The target is bacterial large ribosomal subunit protein uL18: MSAQTTVRRKLRTRRKVRVAAAERPRLSVFRSSKHIYAQIIDDSKGVTLASASSAAVKTGTKTDTAAAVGKALAEAATAKGVTKVVFDRGAYRYHGRVKALADAAREGGLDF

The starting binder is an 83-residue minibinder: SEKEAIKIIIKYIKILIRLAKEEAKKKGSKEAEFLSEYLEHMVRNYPGSLSRLIIAYNSALDILAKAGKDELLKELEKEVEKQ

Predicted structure:
């Protein structure tokens, strides 16, 4: 068995604790000096429906990369029929790379 | 209990952070570098949220699997089993 499968099996019971469901999946953003990452999370199931990161997508400036990540996220999400989400920027301001990601995600078809 | 589950997942996440930092340093892996930063952020900012910690851990495993980091994942399994 793979390490991934074993860990998932050990944690399976804990996922049932998450019973409160949001009506829309949550678009969650993480940002560091070098990276930006976004995922769309179904909190009722405790799973990520789509994700994109600057580790896999790089182009131009950091802001250009953030836009590329937002576009990639929207493509992955819409391919799974997910379009309506709630934007969860956490403690980050709606500015700079976070804004570039969000704008690109909207242009790619996400509604938030 | 939920508090015991949080302790367990944080322990597993910390093992993964260490292994990811070693992978980034030794092999220059950008995925491992990113994941160590992301996971540290999640433990620091959401130490009481079982759901967020589980999602972060599972997301990291999926990213590592897609990046072909099978040896790192095998080492993680070995260390987790010792807990």
């Amino acid at each position: 068995m793979s390490a991934q499968t074993t860990v998932r099996r050990k944690l399976r019971t804990r996922r049932k604790v998450r019973v409160a469901a949001a009506e829309r999946p949550r678009l969650s953003v993480f940002r560091s000096s070098k990276h930006i990452y976004a995922q769309i999370i179904d909190d009722s199931k405790g799973v990520t429906l789509a994700s994109a990161s600057s580790a896999a997508v790089k182009t131009g400036t950091k802001t250009d990369t953030a836009a590329a990540v937002g576009k990639a996220l929207a493509e992955a999400a819409t391919a799974k029929g997910v379009t309506k989400v709630v934007f969860d920027r956490g403690a980050y301001r709606y500015h700079g790379r976070v804004k570039a990601l969000a704008d690109a995600a909207r242009e790619g078809g996400l509604d938030f | 209990s939920e508090k015991e589950a949080i302790k367990i997942i944080i322990k597993y996440i910390k093992i993964l952070i260490r292994l990811a930092k070693e992978e980034a340093k030794k092999k220059g892996s950008k995925e491992a570098e990113f994941l160590s930063e992301y996971l540290e952020h999640m433990v620091r900012n959401y130490p009481g949220s079982l759901s967020r910690l589980i999602i972060a851990y599972n997301s990291a495993l999926d990213i590592l699997a897609k990046a072909g980091k099978d040896e790192l994942l095998k080492e993680l399994e070995k260390e987790v089993e010792k807990q």

The site is a face of the target's sheet, including R26, F30, Y37, Q39, I41, T48, S51 and S53, bordered by loop residues such as S32, K34, H35, A55 and K58. The binder meets it mainly with helices 2 and 3. All structures here are modeled, and every verdict on binding is a prediction from those models, with nothing measured. Each step is compared with the baseline, meaning the best design so far.

Step 1 combines Y38D and Y57I. Binder Y38, on helix 2, rests against target F30 and Y37 and hydrogen bonds to Q39, while Y57, on helix 3, makes no consistent contact. As far as binding goes, the pair is predicted to be detrimental. The variant cannot be placed reliably on the target. A short, charged aspartate is a poor substitute for a ring among aromatics, so I suspect Y38D, though the replacements aren't separated.

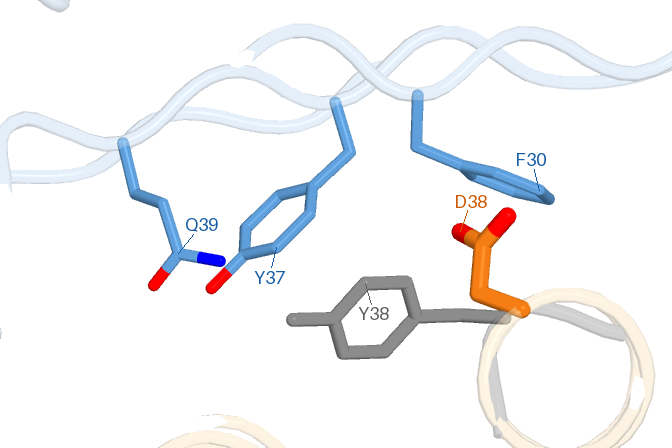
Y38D overlaid on the earlier pose, with the old side chain gray, the new one orange, and target F30, Y37 and Q39 blue. Here and below, any dashes link polar atoms that lie close in one sampled model; the text follows the consensus of the predictions, so the two can differ.

Step 2 is S59G, on helix 3, where the serine hydrogen bonds to target Q39 and T48. The mutant's predicted binding is diminished, and its placement becomes uncertain. Glycine has no hydroxyl to offer and tends to loosen helices, either of which could be responsible.

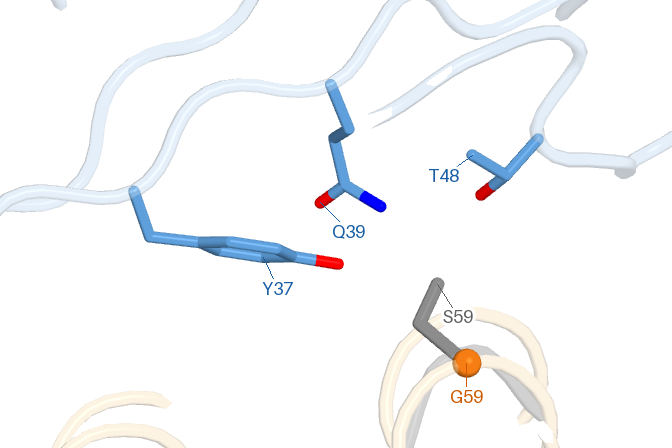
S59G with target Y37, Q39 and T48.

Step 3 is E37R, replacing a helix 2 glutamate that hydrogen bonds to target S32. With this change, modeled binding would probably be compromised. No dependable binding mode emerges. A plausible reading is that arginine removes a good hydrogen bond acceptor and brings positive charge toward the loop carrying target K34.

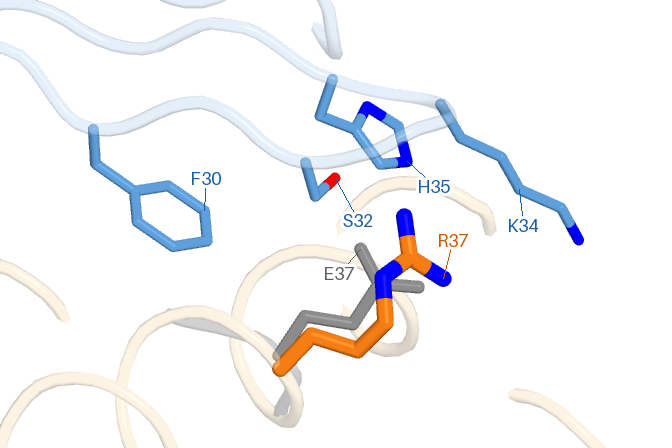
E37R overlaid on the earlier pose, with target F30, S32, K34 and H35.

Step 4 is H41I. This helix 2 histidine lies against target F30. For target binding, the replacement is predicted to be detrimental, and the model again fails to settle on a pose. Hydrophobicity alone seems insufficient here, perhaps because a flat ring fits the phenylalanine better than a branched side chain does.

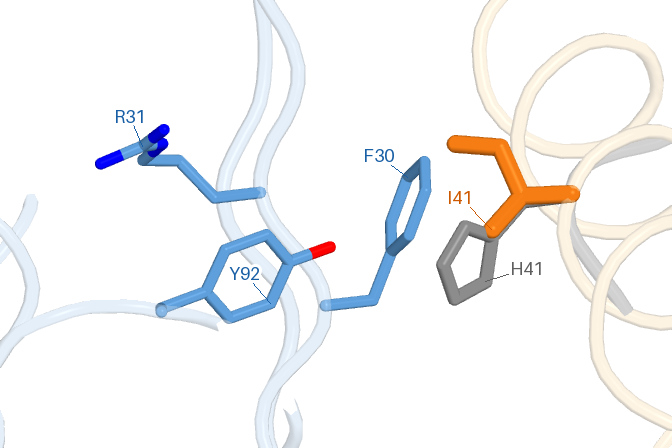
H41I overlaid on the earlier pose, with target F30, R31 and Y92.

Step 5 is K30E, on helix 2, where the lysine sits near another positive charge, target K58. The mutant's predicted binding is enhanced, and it becomes the baseline. Binder E30 forms a salt bridge with K58 and leans on target H35. The binder shifts, so that its R52 pairs with target D88, while its E33 loses a hydrogen bond to H35 and its F34 leaves target A55. Turning repulsion into attraction is the likely source of the gain.

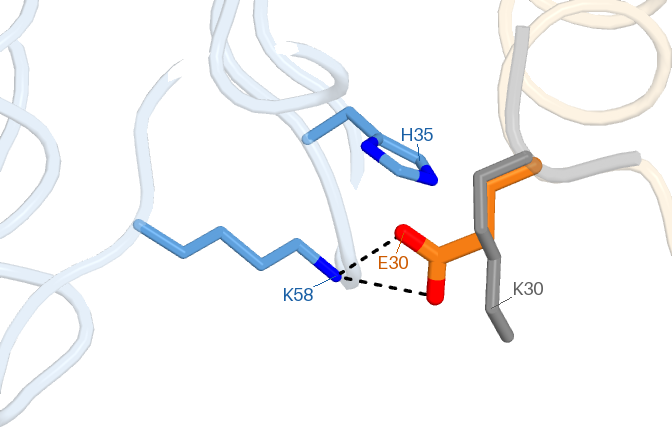
K30E with target H35 and K58.

Step 6 is E31F, at a helix 2 position that only grazes target A55. If it were made, predicted binding would be compromised. The phenylalanine merely brushes target S53, A55 and A56. Presumably a large hydrophobic ring with nothing to bury itself against is a poor trade for a soluble glutamate.

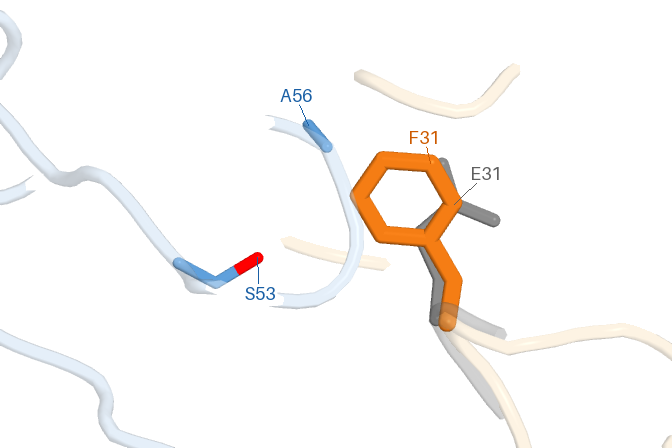
E31F with target S53 and A56, the old binder overlaid on the new pose.

Step 7 is E33R. This helix 2 glutamate forms a salt bridge with target K34. As far as binding goes, the replacement is predicted to be severely detrimental. The model finds no convincing way to dock it. The reversal would put a positive charge beside K34, probably turning a useful attraction into repulsion.

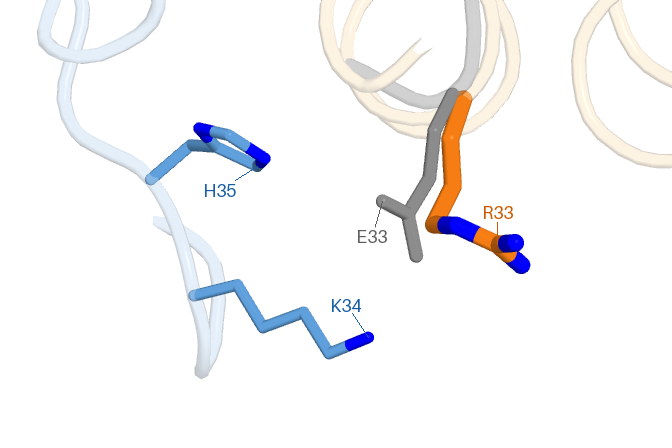
E33R overlaid on the earlier pose, with target K34 and H35.

Step 8 is I63E, on helix 3, where the isoleucine sits against target Y37. The mutant's predicted binding is greatly enhanced, and this is the new baseline. Binder E63 still lies along Y37 and now hydrogen bonds to it and to target S51. Elsewhere, binder E31 and F34 settle against target A55 and binder E33 regains H35, though F34 comes off target F30. Glutamate probably suits this spot because its stem preserves the packing while its carboxylate accepts hydrogen bonds from hydroxyls that isoleucine cannot use.

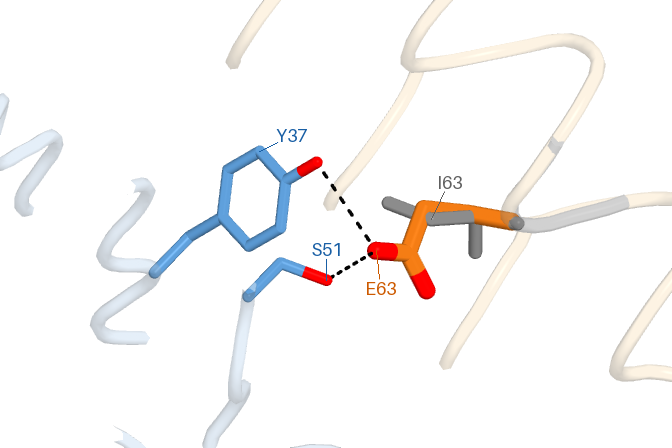
I63E with target Y37 and S51, the old binder overlaid on the new pose.

Step 9 is E63N, replacing the glutamate that now engages target Y37 and S51. With asparagine there, modeled binding would probably be compromised. It keeps a hydrogen bond to Y37 but loses the packing and the link to S51. The shorter, neutral side chain appears to lack the reach.

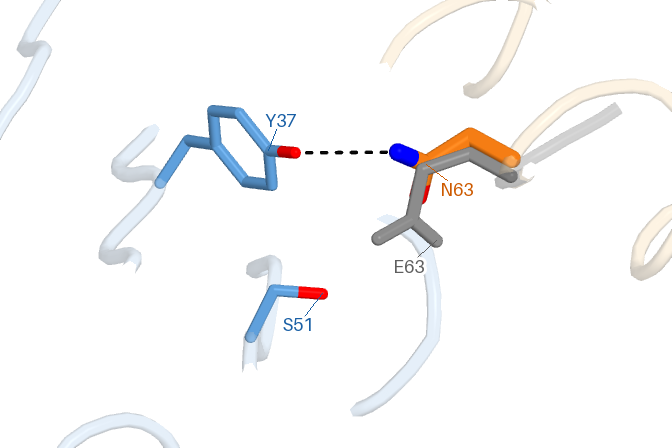
E63N with target Y37 and S51.

Step 10 combines I9Q and E63K. Binder I9, on helix 1, just skims target L11, and E63 holds target Y37 and S51. For target binding, the pair is predicted to be strongly detrimental. Binder K63 lies against Y37 and hydrogen bonds to target S51, but no longer to Y37, while binder Q9 packs and hydrogen bonds with target T13. The pose moves, adding contacts with target R15 and V17 and breaking those of binder E31 with A55 and E33 with H35. Losing the carboxylate may be the main problem, but I9Q could share the blame.

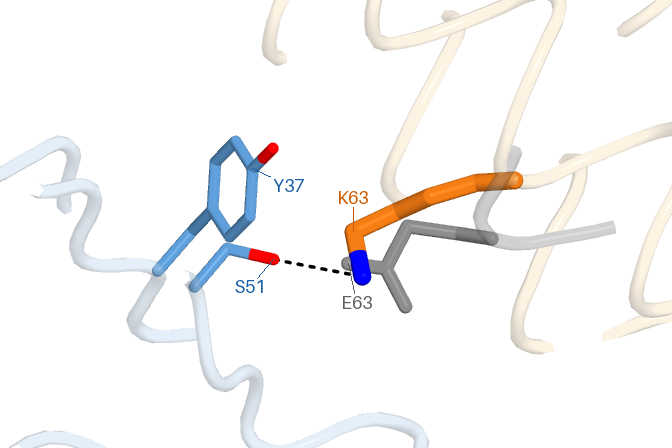
E63K with target Y37 and S51.

Step 11 combines F34I and E81S. Binder F34, on helix 2, covers target H35, Y37, S53 and A55, while E81, on helix 4, has no regular partner. The mutant's predicted binding is preserved at about the same level, and the baseline stays. The isoleucine retains H35, Y37 and A55 but not S53, and the serine makes no lasting contact. This suggests that position 34 can manage without an aromatic ring.

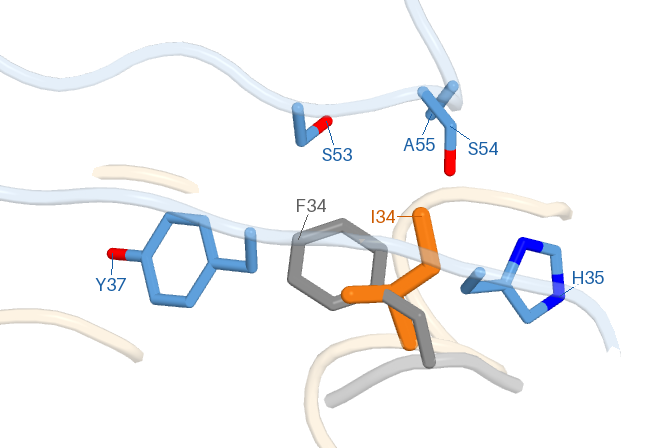
F34I with target H35, Y37, S53, S54 and A55.

Step 12 combines F34M and S51P. Binder F34 covers the same patch of target H35, Y37, S53 and A55, and the binder's own S51, on helix 3, only glances off target R18. With both made, predicted binding would be improved, so both enter the baseline. The pose shifts, with binder M34 fitting against H35, Y37 and S53 and P51 making no consistent contact. Flexible methionine may follow this surface more easily, or proline may steady the start of its helix. Neither is tested alone, so the credit stays with the pair.

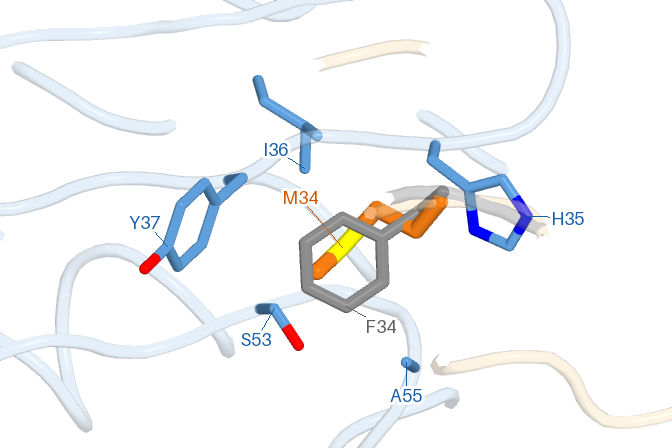
F34M with target H35, I36, Y37, S53 and A55.

Step 13 is Y38K, replacing the tyrosine that contacts target F30, Y37 and Q39. As far as binding goes, it is predicted to be severely detrimental. No trustworthy pose results. Lysine has length but no flat face, and it would probably have to bury a charge among the target's aromatics.

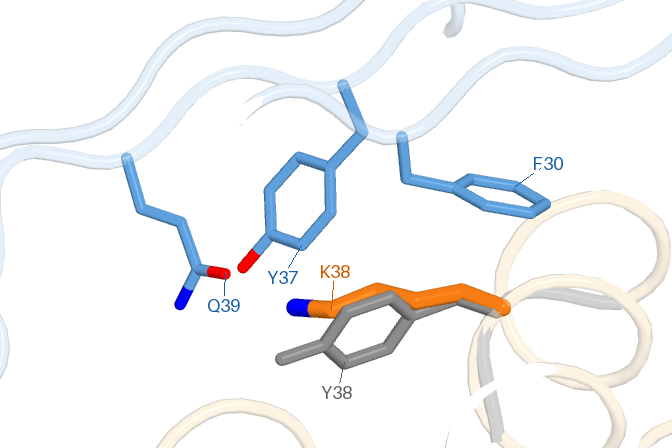
Y38K overlaid on the earlier pose, with target F30, Y37 and Q39.

Step 14 is E63R, again at the glutamate bonded to target Y37 and S51. The mutant's predicted binding is diminished. Arginine lies against Y37 and hydrogen bonds to target S51 and S53, but the binder moves. Its I8 picks up target A3, Q4 and V7, while its M34 loses S53, its R52 loses D88 and its S59 loses T48. Accommodating the longer, positive side chain seems to cost more across the interface than the new contacts repay.

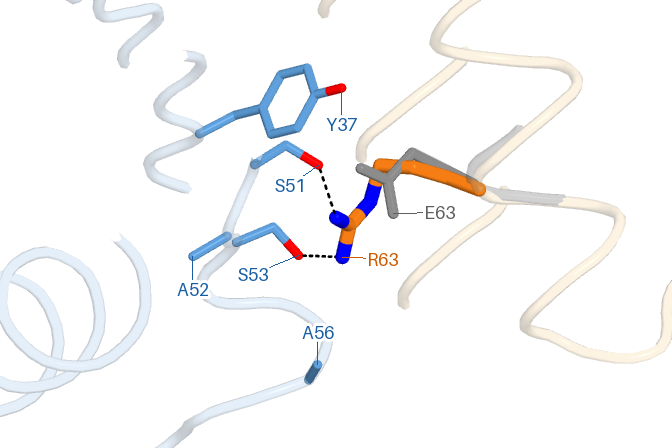
E63R with target Y37, S51, A52, S53 and A56, the old binder overlaid on the new pose.

Step 15 is Y38Q, at the tyrosine that packs with target F30 and Y37 and hydrogen bonds to Q39. If it were made, modeled binding would be badly compromised. Glutamine still touches F30 and Y37 but misses Q39, and the pose shifts, bringing binder L35 onto target Y37. Taken with the aspartate and lysine variants, this suggests that the position depends on tyrosine's broad ring and the hydroxyl at its tip.

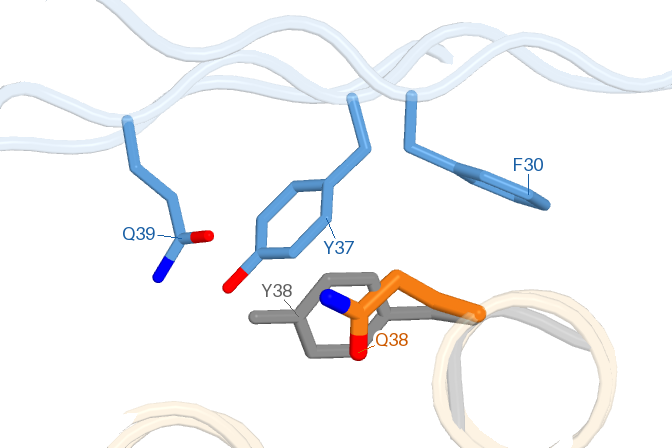
Y38Q with target F30, Y37 and Q39, the old binder overlaid on the new pose.

Step 16 is E63P, replacing the helix 3 partner of target Y37 and S51. For target binding, it is predicted to be strongly detrimental. Proline keeps no stable hold on the target. As the binder shifts, its L35 meets target Y37, but its E30 leaves A55 and its S59 loses T48. Besides removing the carboxylate, a proline within the helix probably distorts the backbone.

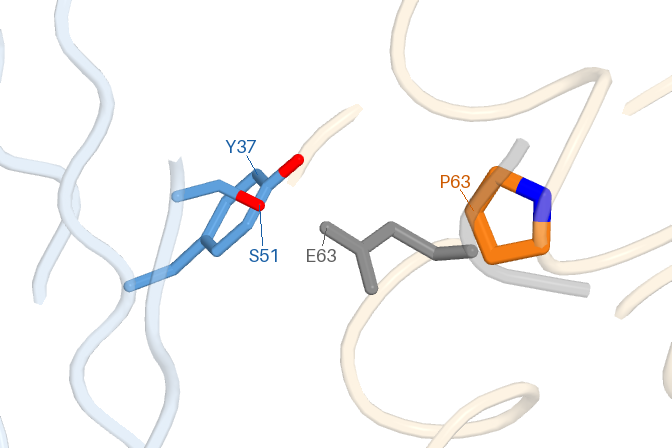
E63P with target Y37 and S51.

Step 17 is K66M, at a helix 3 lysine that makes only slight contact with target S51. The mutant's predicted binding is diminished. Methionine finds no steady partner, and the pose shifts. So marginal a contact doesn't really explain the loss.

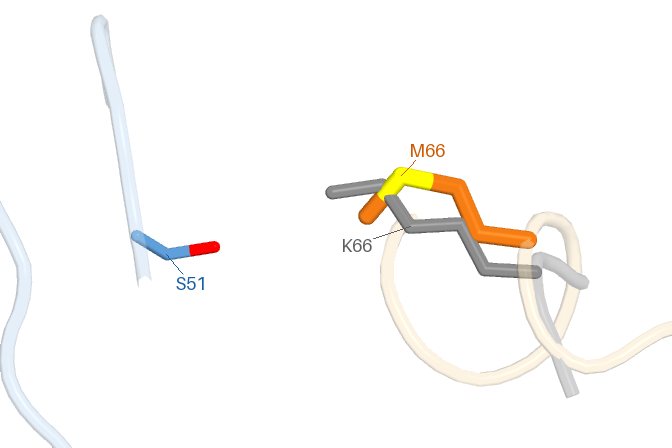
K66M with target S51.

The best design is the one from step 12, carrying K30E, F34M, S51P and I63E. Its interface is modeled with confidence, and its predicted binding is far better than that of the starting design.

Its sequence is: SEKEAIKIIIKYIKILIRLAKEEAKKKGSEEAEMLSEYLEHMVRNYPGSLPRLIIAYNSALDELAKAGKDELLKELEKEVEKQ

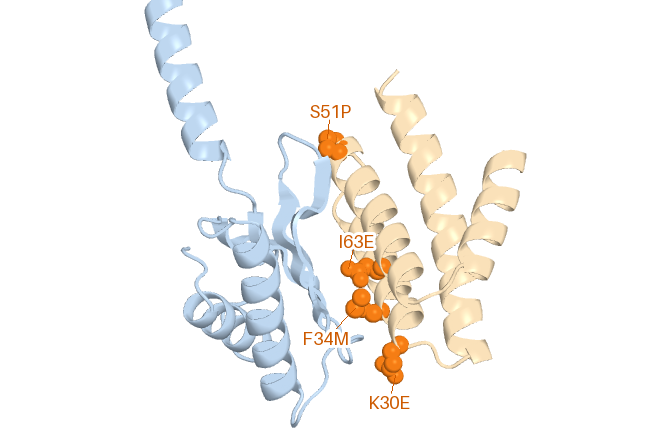
The final complex, with the target pale blue, the binder pale orange, and side chains that differ from the start as orange spheres.

For this target, the predictions favor an acidic stretch of binder helix 2 facing the basic loops. Binder E30 pairs with target K34 and K58, E33 engages K34 and H35, and E37 hydrogen bonds to S32. Over the target's aromatic patch, they favor tyrosine at binder position 38, reaching F30, Y37 and Q39, and histidine at 41 against F30. Position 34 appears to accept several hydrophobic side chains, with methionine best in the company of binder P51.

On helix 3, the models favor serine at 59 for target Q39 and T48, and glutamate at 63, which combines packing on target Y37 with hydrogen bonds to Y37 and S51. Binder I55 against target I41 and G46, and binder R52 with target D88, complete the interface, though neither is varied here.

The predictions argue against positive charge at binder positions 30, 33, 37 and 63, against giving up the ring at 38 or 41, and against glycine at 59 or asparagine or proline at 63. They also disfavor the hydrophobic replacements tried at the fringe positions 31 and 66, and extra contacts with the target's N-terminal region do not rescue variants that loosen the main interface.